# Reading the interface between a minibinder and a PIN domain

The target is a bacterial PIN domain-containing protein: MKKLEIYLDTSVIGGLFDDEFKEQSIRLVEGIKGGKINGVVSEITIGELENAPDFVKLEFETYGKKLKVVQVTLEIKELAENYIKEKIITEKFFGDALHIACATVYQVDLLVSWNFKHIVNFNKISRFNAVNLKNGYKSLQIFSPMEVLFDEE

The starting design is a 70-residue minibinder: EEEDEDDDFYDKKFVKVYKKHAKAFGKLNKEIIKLIIKMKENGESDSEELQALLDAYQKFREEVWKEVAQ

Co-folded model of the target and the binder:
Amino acid sequence: MKKLEIYLDTSVIGGLFDDEFKEQSIRLVEGIKGGKINGVVSEITIGELENAPDFVKLEFETYGKKLKVVQVTLEIKELAENYIKEKIITEKFFGDALHIACATVYQVDLLVSWNFKHIVNFNKISRFNAVNLKNGYKSLQIFSPMEVLFDEE
Amino acid sequence: EEEDEDDDFYDKKFVKVYKKHAKAFGKLNKEIIKLIIKMKENGESDSEELQALLDAYQKFREEVWKEVAQ
């Protein structure tokens, strides 16, 4: 079977240490470590982690080598700017727009995030995808980690 | 940007209501994920079956969101 390619934003990495989100975040990371899924992050994720506490960075080292790290290209920045131009998300949250644009341009199967405010927000998801389609990209499937279940259950 | 913005994205009321519907979400997500993998194996990019599942999923998400807003 082909594996899912899942783009993770920084919130999933931090979610390993949040009691509310830990269980589902661990499940995703274990899926990456065990080779069940292909994890993708970007230069934005790496940059955001630089400001994280040492214990977050240390834990990330246990699975980070298994992740594909993609570059933030001009094409990605331009798509993210279109999300802002359409007033889906404000310039203050440009990093969140970049995560969505990265996942879109690299054609991952799923973007997975705990950011219900700006990423996994049902009022915004359809609008992000309208911009994606208008610019010649496929619709991106955007889920929270609570929504990504594997068969083993 | 500081991780304090991350606290906003897990509004406790929203998460509680969302978890209440976890089994229903899980069932739909399993079917969607299975179909995505199958389409990937076949080199397919579109499917009426996938679109129907995504539409049902989106409608369910909207109902959950309205429950939180009340």
């Amino acid at each position: 079977m082909k594996k899912l390619e899942i783009y993770l934003d920084t919130s999933v990495i931090g979610g390993l240490f949040d009691d509310e989100f830990k269980e589902q975040s661990i499940r995703l990371v274990e899926g990456i470590k065990g080779g069940k899924i292909n994890g993708v992050v970007s230069e934005i994720t790496i940059g955001e982690l630089e400001n994280a506490p040492d214990f977050v960075k240390l834990e990330f080292e246990t699975y980070g080598k298994k992740l594909k790290v993609v570059q933030v290209t001009l094409e990605i920045k331009e798509l993210a700017e279109n999300y802002i131009k359409e007033k889906i998300i404000t310039e203050k949250f440009f990093g969140d727009a970049l995560h969505i644009a990265c996942a879109t341009v690299y054609q991952v199967d799923l973007l997975v995030s705990w950011n219900f405010k700006h990423i996994v927000n049902f009022n915004k998801i359809s609008r992000f995808n309208a911009v994606n389609l208008k610019n010649g990209y496929k619709s991106l499937q955007i889920f929270s980690p609570m929504e990504v279940l594997f068969d083993e259950e | 940007e500081e991780e304090d913005e991350d606290d906003d994205f897990y509004d406790k009321k929203f998460v509680k209501v969302y978890k209440k519907h976890a089994k229903a979400f899980g069932k739909l997500n399993k079917e969607i994920i299975k179909l995505i993998i199958k389409m990937k194996e076949n080199g397919e990019s579109d499917s009426e079956e996938l679109q129907a599942l995504l539409d049902a999923y989106q409608k369910f998400r909207e109902e959950v969101w309205k429950e939180v807003a009340q």

The binder's first helix runs from the target's F116 loop, past M146 and E147, to L4 and D109. Its second helix meets target F122, F143 and E147. Nothing here has been assayed: the structures and all effects on binding are a model's predictions.

Each trial edits the working design, the best one so far, and is compared with it. Edited positions always belong to the binder.

## The edges of the site

What follows from K to Y at position 40? The lysine lies against target K2, forms a salt bridge with D109 and hydrogen-bonds to the K3 backbone. The modelled interaction gets weaker, so K40 stays. Tyrosine still reaches K2 and hydrogen-bonds to D109, but giving up the charge pair and the backbone bond probably costs more than a ring supplies.

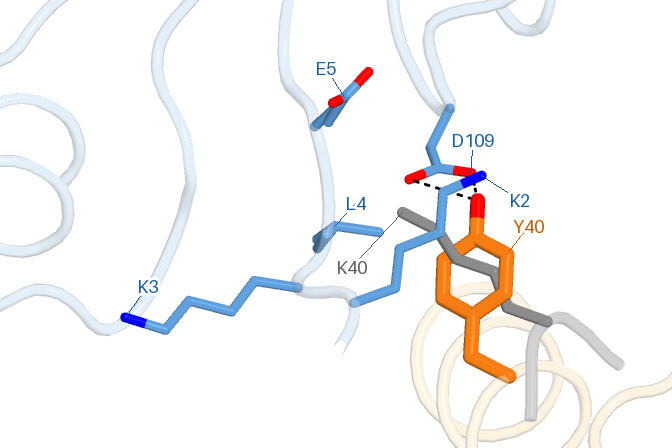
K to Y at position 40 near target K2, K3 and D109, with the old side chain gray, the new one orange and target residues blue. Only one of the repeated predictions is pictured each time, with dashes for its possible hydrogen bonds; a bond that most other predictions lack is treated as absent in the text.

How about E to M at position 62, where glutamate has no lasting contact with the target? Predicted binding is about the same, and the edit is dropped. Methionine does reach target F122, but an added nonpolar contact evidently need not pay.

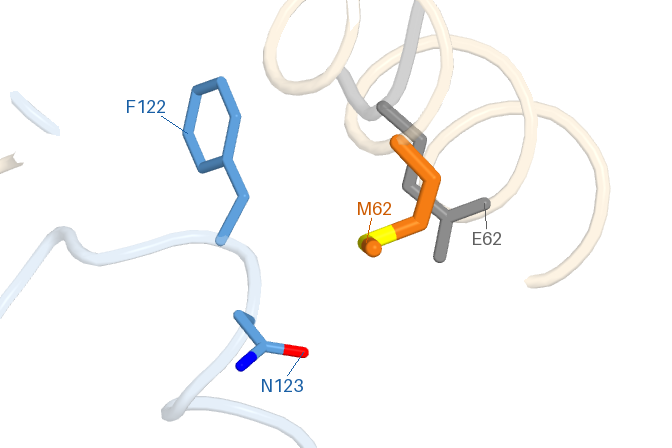
E to M at position 62, beside target F122 and N123.

## The F116 loop and the E147 patch

What does F to L at position 9 do? The phenylalanine touches target S11 and N115, and its backbone hydrogen-bonds to that of F116. The result is a predicted gain, and L9 enters the working design. Leucine retains those contacts, reaches W114 and adds a backbone bond to K117. A smaller side chain may let the two backbones settle together.

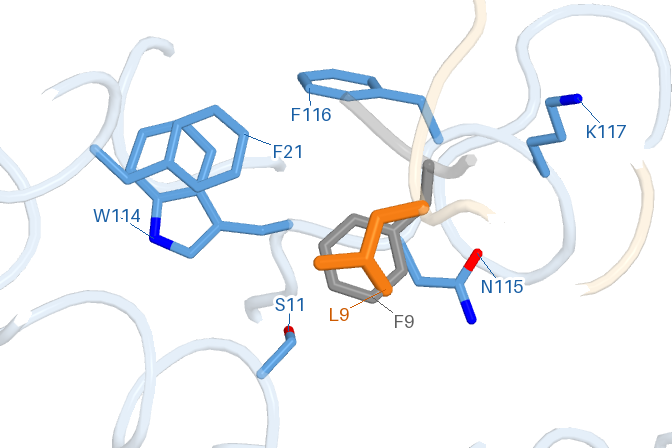
F to L at position 9, with target S11 and W114 through K117.

Does anything change with N to S at position 29, where asparagine rests against target E147? The variant scores above the working design and replaces it. Serine hydrogen-bonds to the E147 backbone and touches F143, while binder Y18 gains hydrogen bonds to target S144 and E147. The shorter side chain plausibly lets the helix sit more snugly.

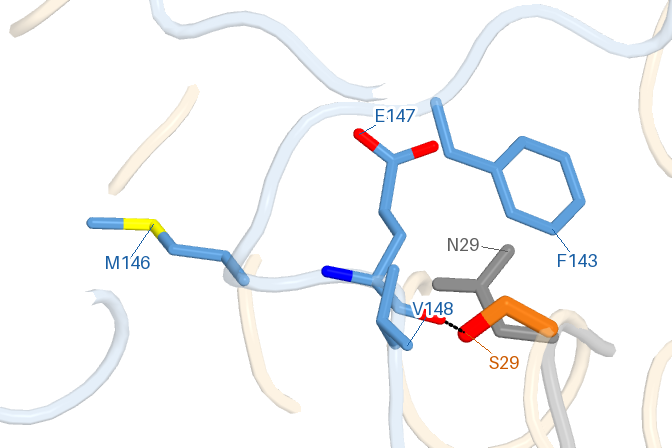
N to S at position 29, near target F143 and E147.

What about two edits together, I to F at position 33 and Q to F at position 58? The isoleucine sits among target L4, L110, F143 and V148, while the glutamine only grazes F122. This is a poorer predicted binder, and neither edit is kept. F33 has the same neighbours, F58 merely brushes F122 and Q141, and binder F14 and Y18 lose touch with target F122. This trial cannot assign the loss to either edit.

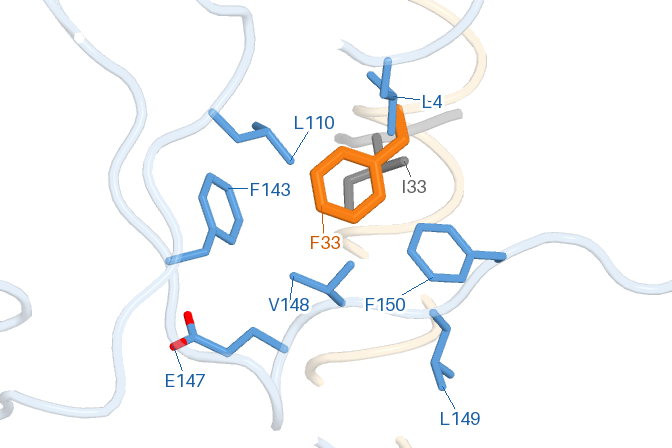
I to F at position 33, among target L4, L110, F143 and V148.

What comes of R to N at position 61? The arginine lies along target F122, hydrogen-bonds to the I142 backbone and forms a salt bridge with E147. The outcome is a predicted loss, so R61 remains. Asparagine holds only the F122 contact. It is neutral and probably too short to serve the other partners.

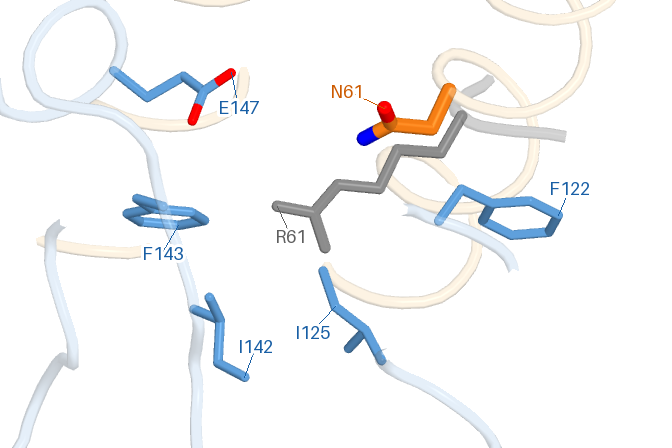
R to N at position 61, with target F122, I142 and E147.

## Along the first helix

How does A to E at position 22 fare, given that alanine makes no consistent target contact? The modelled interaction gets stronger, and E22 is carried forward. Glutamate reaches target M146, and binder K30 picks up target F150. Extra reach may help, since even a charged side chain has a nonpolar stem.

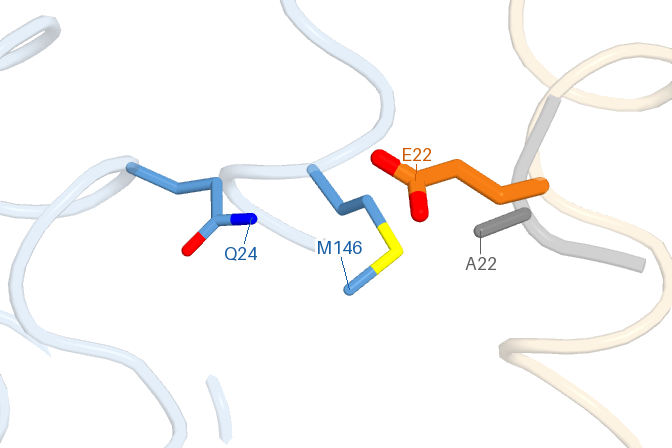
A to E at position 22, near target Q24 and M146.

And D to N at position 11, where aspartate just skims target K117? The variant scores level with the working design and is set aside. Asparagine touches N115 and F116 and hydrogen-bonds to the backbones of F116 and K117. Binder L9, however, loses its contacts with target S11, N115 and F116, so one grip seems to be traded for another.

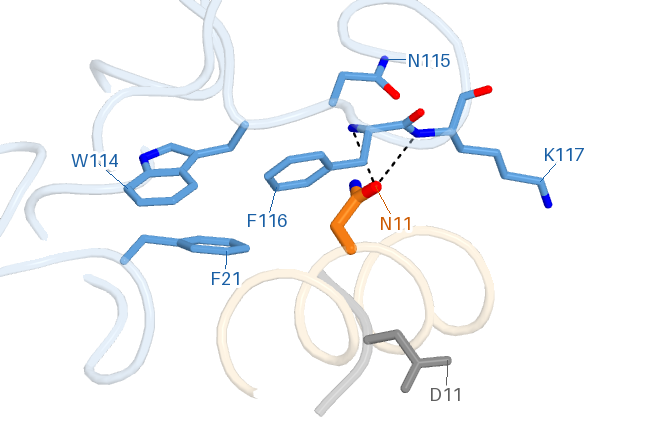
D to N at position 11 near target N115, F116 and K117, with the old binder laid onto the new pose.

What happens with V to A at position 15 alongside I to F at position 33? The valine touches target F21 and F116, and the isoleucine meets L4, L110, F143, V148 and F150. Together they give a better predicted binder, and both are adopted. A15 touches F21 and W114, while F33 keeps the same nonpolar partners. The binder's N-terminal end rearranges: L9 releases target S11, N115 and F116, and D7 pairs with target K117.

Alanine may make room, or the ring may fill its patch better, but neither edit is tried alone. F33 has now appeared in both a loss and a gain, so the accompanying edit or the surrounding sequence matters.

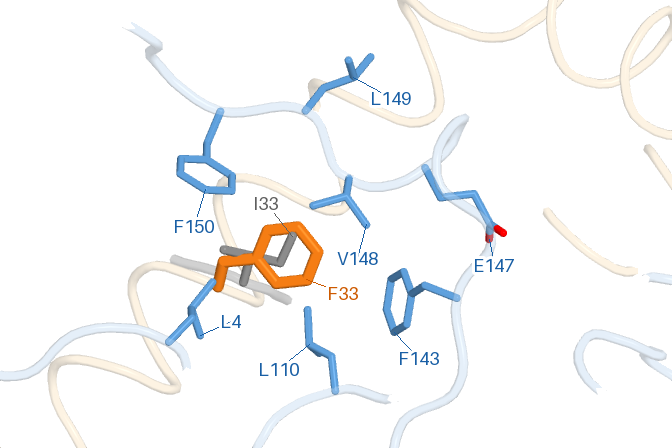
I to F at position 33, surrounded by target L4, L110, F143, V148 and F150.

## Polar contacts around the site

What is the effect of Y to H at position 57? The tyrosine lies against target F143 and E147 and hydrogen-bonds to the latter. Predicted binding hardly moves, and Y57 stays. Histidine preserves the F143 contact and the hydrogen bond, suggesting that either polar ring can do this job.

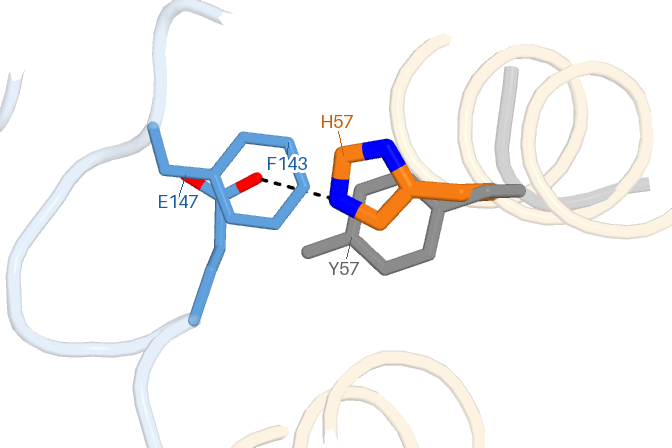
Y to H at position 57, beside target F143 and E147.

Where does E to N at position 41 lead, with glutamate leaning on target K2? The modelled interaction is much as before, so the edit is not taken up. Asparagine touches M1 and hydrogen-bonds to the K2 backbone, while binder I37 loses target K2. These changes may simply offset each other.

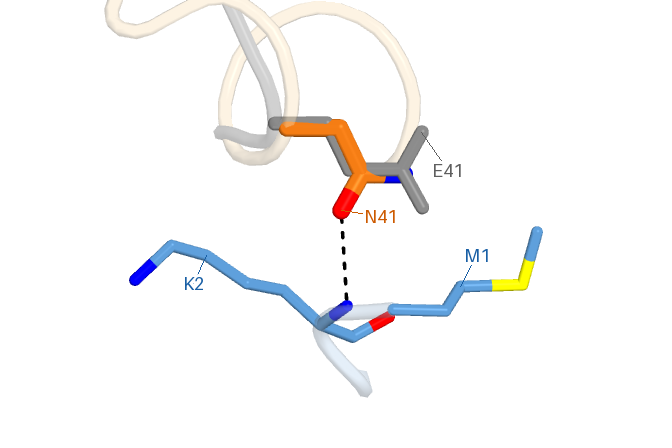
E to N at position 41, next to target M1 and K2.

What if K to R at position 12 joins Y to H at position 57? The lysine forms a salt bridge with target D18 and touches E20 and F21; the tyrosine contacts F143 and E147. There is no clear predicted change, and both edits are left behind. Arginine adds a salt bridge with E20, and histidine behaves as before. Charge pairs that compete with water often yield little, which may apply here.

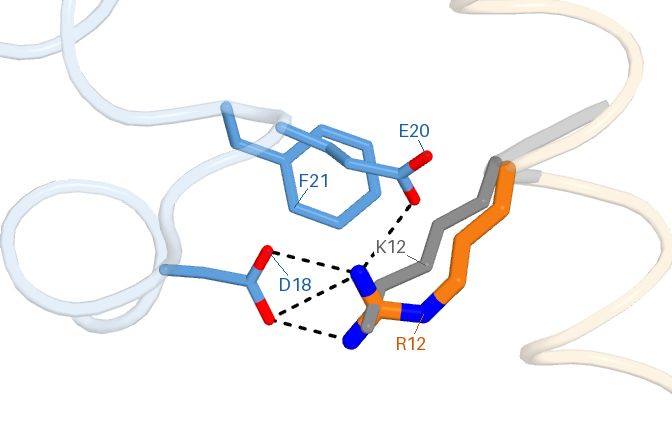
K to R at position 12, near target D18, E20 and F21.

How does K to R at position 12 do with K to I at position 30? K12 again starts beside target D18, E20 and F21, while K30 touches target L149 and pairs with D151. The variant scores about even, leaving the working design unchanged. R12 bridges to both acids, and I30 gives up its salt bridge to lie against F150 and D151. The effects could be small or could cancel.

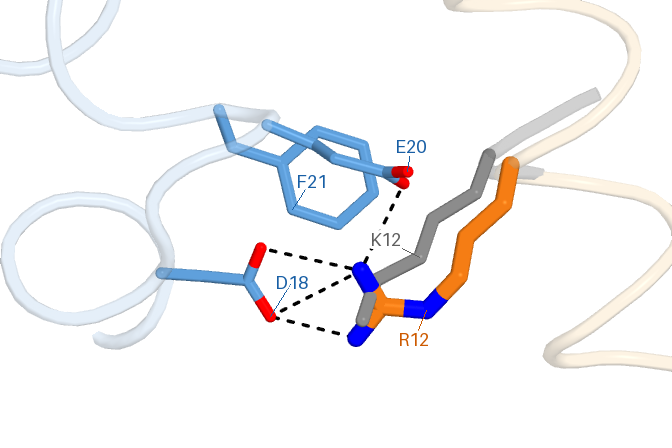
K to R at position 12, facing target D18, E20 and F21.

What does K to I at position 30 do alone, replacing the lysine that meets target L149 and D151? It brings neither a predicted gain nor a loss, and K30 is retained. Isoleucine touches only D151. The salt bridge appears dispensable, which also suggests that R12 adds little.

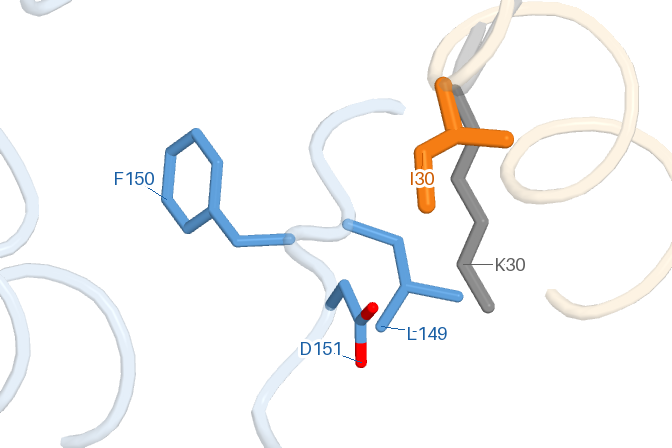
K to I at position 30, with target L149, F150 and D151.

What about E to Q at position 62, where glutamate now touches target F122? This is a comparable predicted binder, and the edit is not kept. Glutamine makes the same contact. As with methionine, removing the charge here seems to matter little.

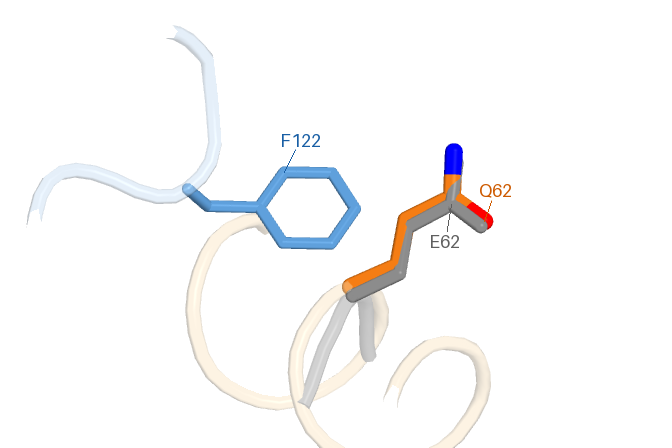
E to Q at position 62, beside target F122.

How does K to V at position 30 turn out, given the lysine's contacts with target L149 and D151? The modelled interaction holds steady, and lysine stays. Valine touches both residues, and binder K34 forms a salt bridge with target D151. A neighbour may compensate, though isoleucine manages without that help.

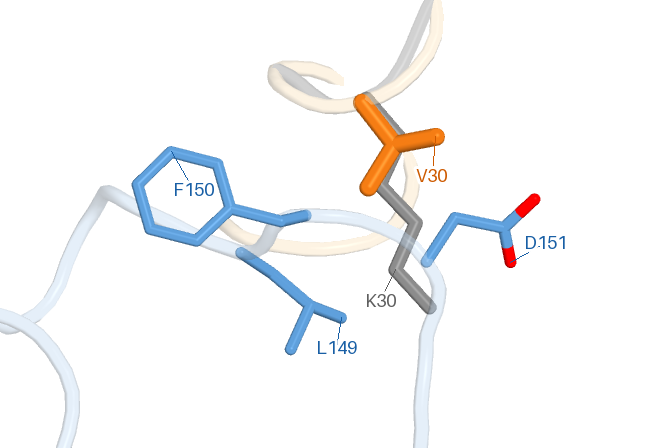
K to V at position 30, near target L149, F150 and D151.

## The whole interface

The best design overall carries L9, A15, E22, S29 and F33: EEEDEDDDLYDKKFAKVYKKHEKAFGKLSKEIFKLIIKMKENGESDSEELQALLDAYQKFREEVWKEVAQ

It is a far better predicted binder than the start, and its interface is modelled with confidence. Contacts have shifted along the way. Binder D11 now bonds to the target's F116 and K117 backbones in place of L9, and binder E22 hydrogen-bonds to target Q24 and pairs with R27.

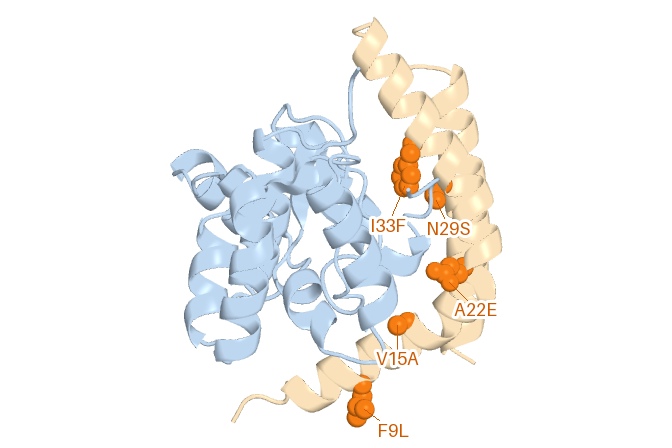
The final complex, with the target pale blue, the binder pale orange and side chains that differ from the start as orange spheres.

The predictions favor nonpolar cover held in place by a few polar anchors. Binder Y10, F14 and Y18 cover target F116, W65 covers target F122, and a hydrophobic residue at position 33 meets the patch around target L4 and F143. Target E147 is best served by a small hydrogen-bonding serine at binder position 29, a polar ring at 57 and a long, positive arginine at 61. Target D109 favors lysine over tyrosine at 40.

The predictions also favor leucine over phenylalanine at binder position 9, glutamate over alanine at 22, and A15 with F33 as a pair. Positions 12, 30, 41 and 62 tolerate the alternatives tried without a predicted benefit. The changes to avoid are those tried at 40 and 61, which remove both a salt bridge and a bond to the target's backbone, and phenylalanine at 33 and 58 together.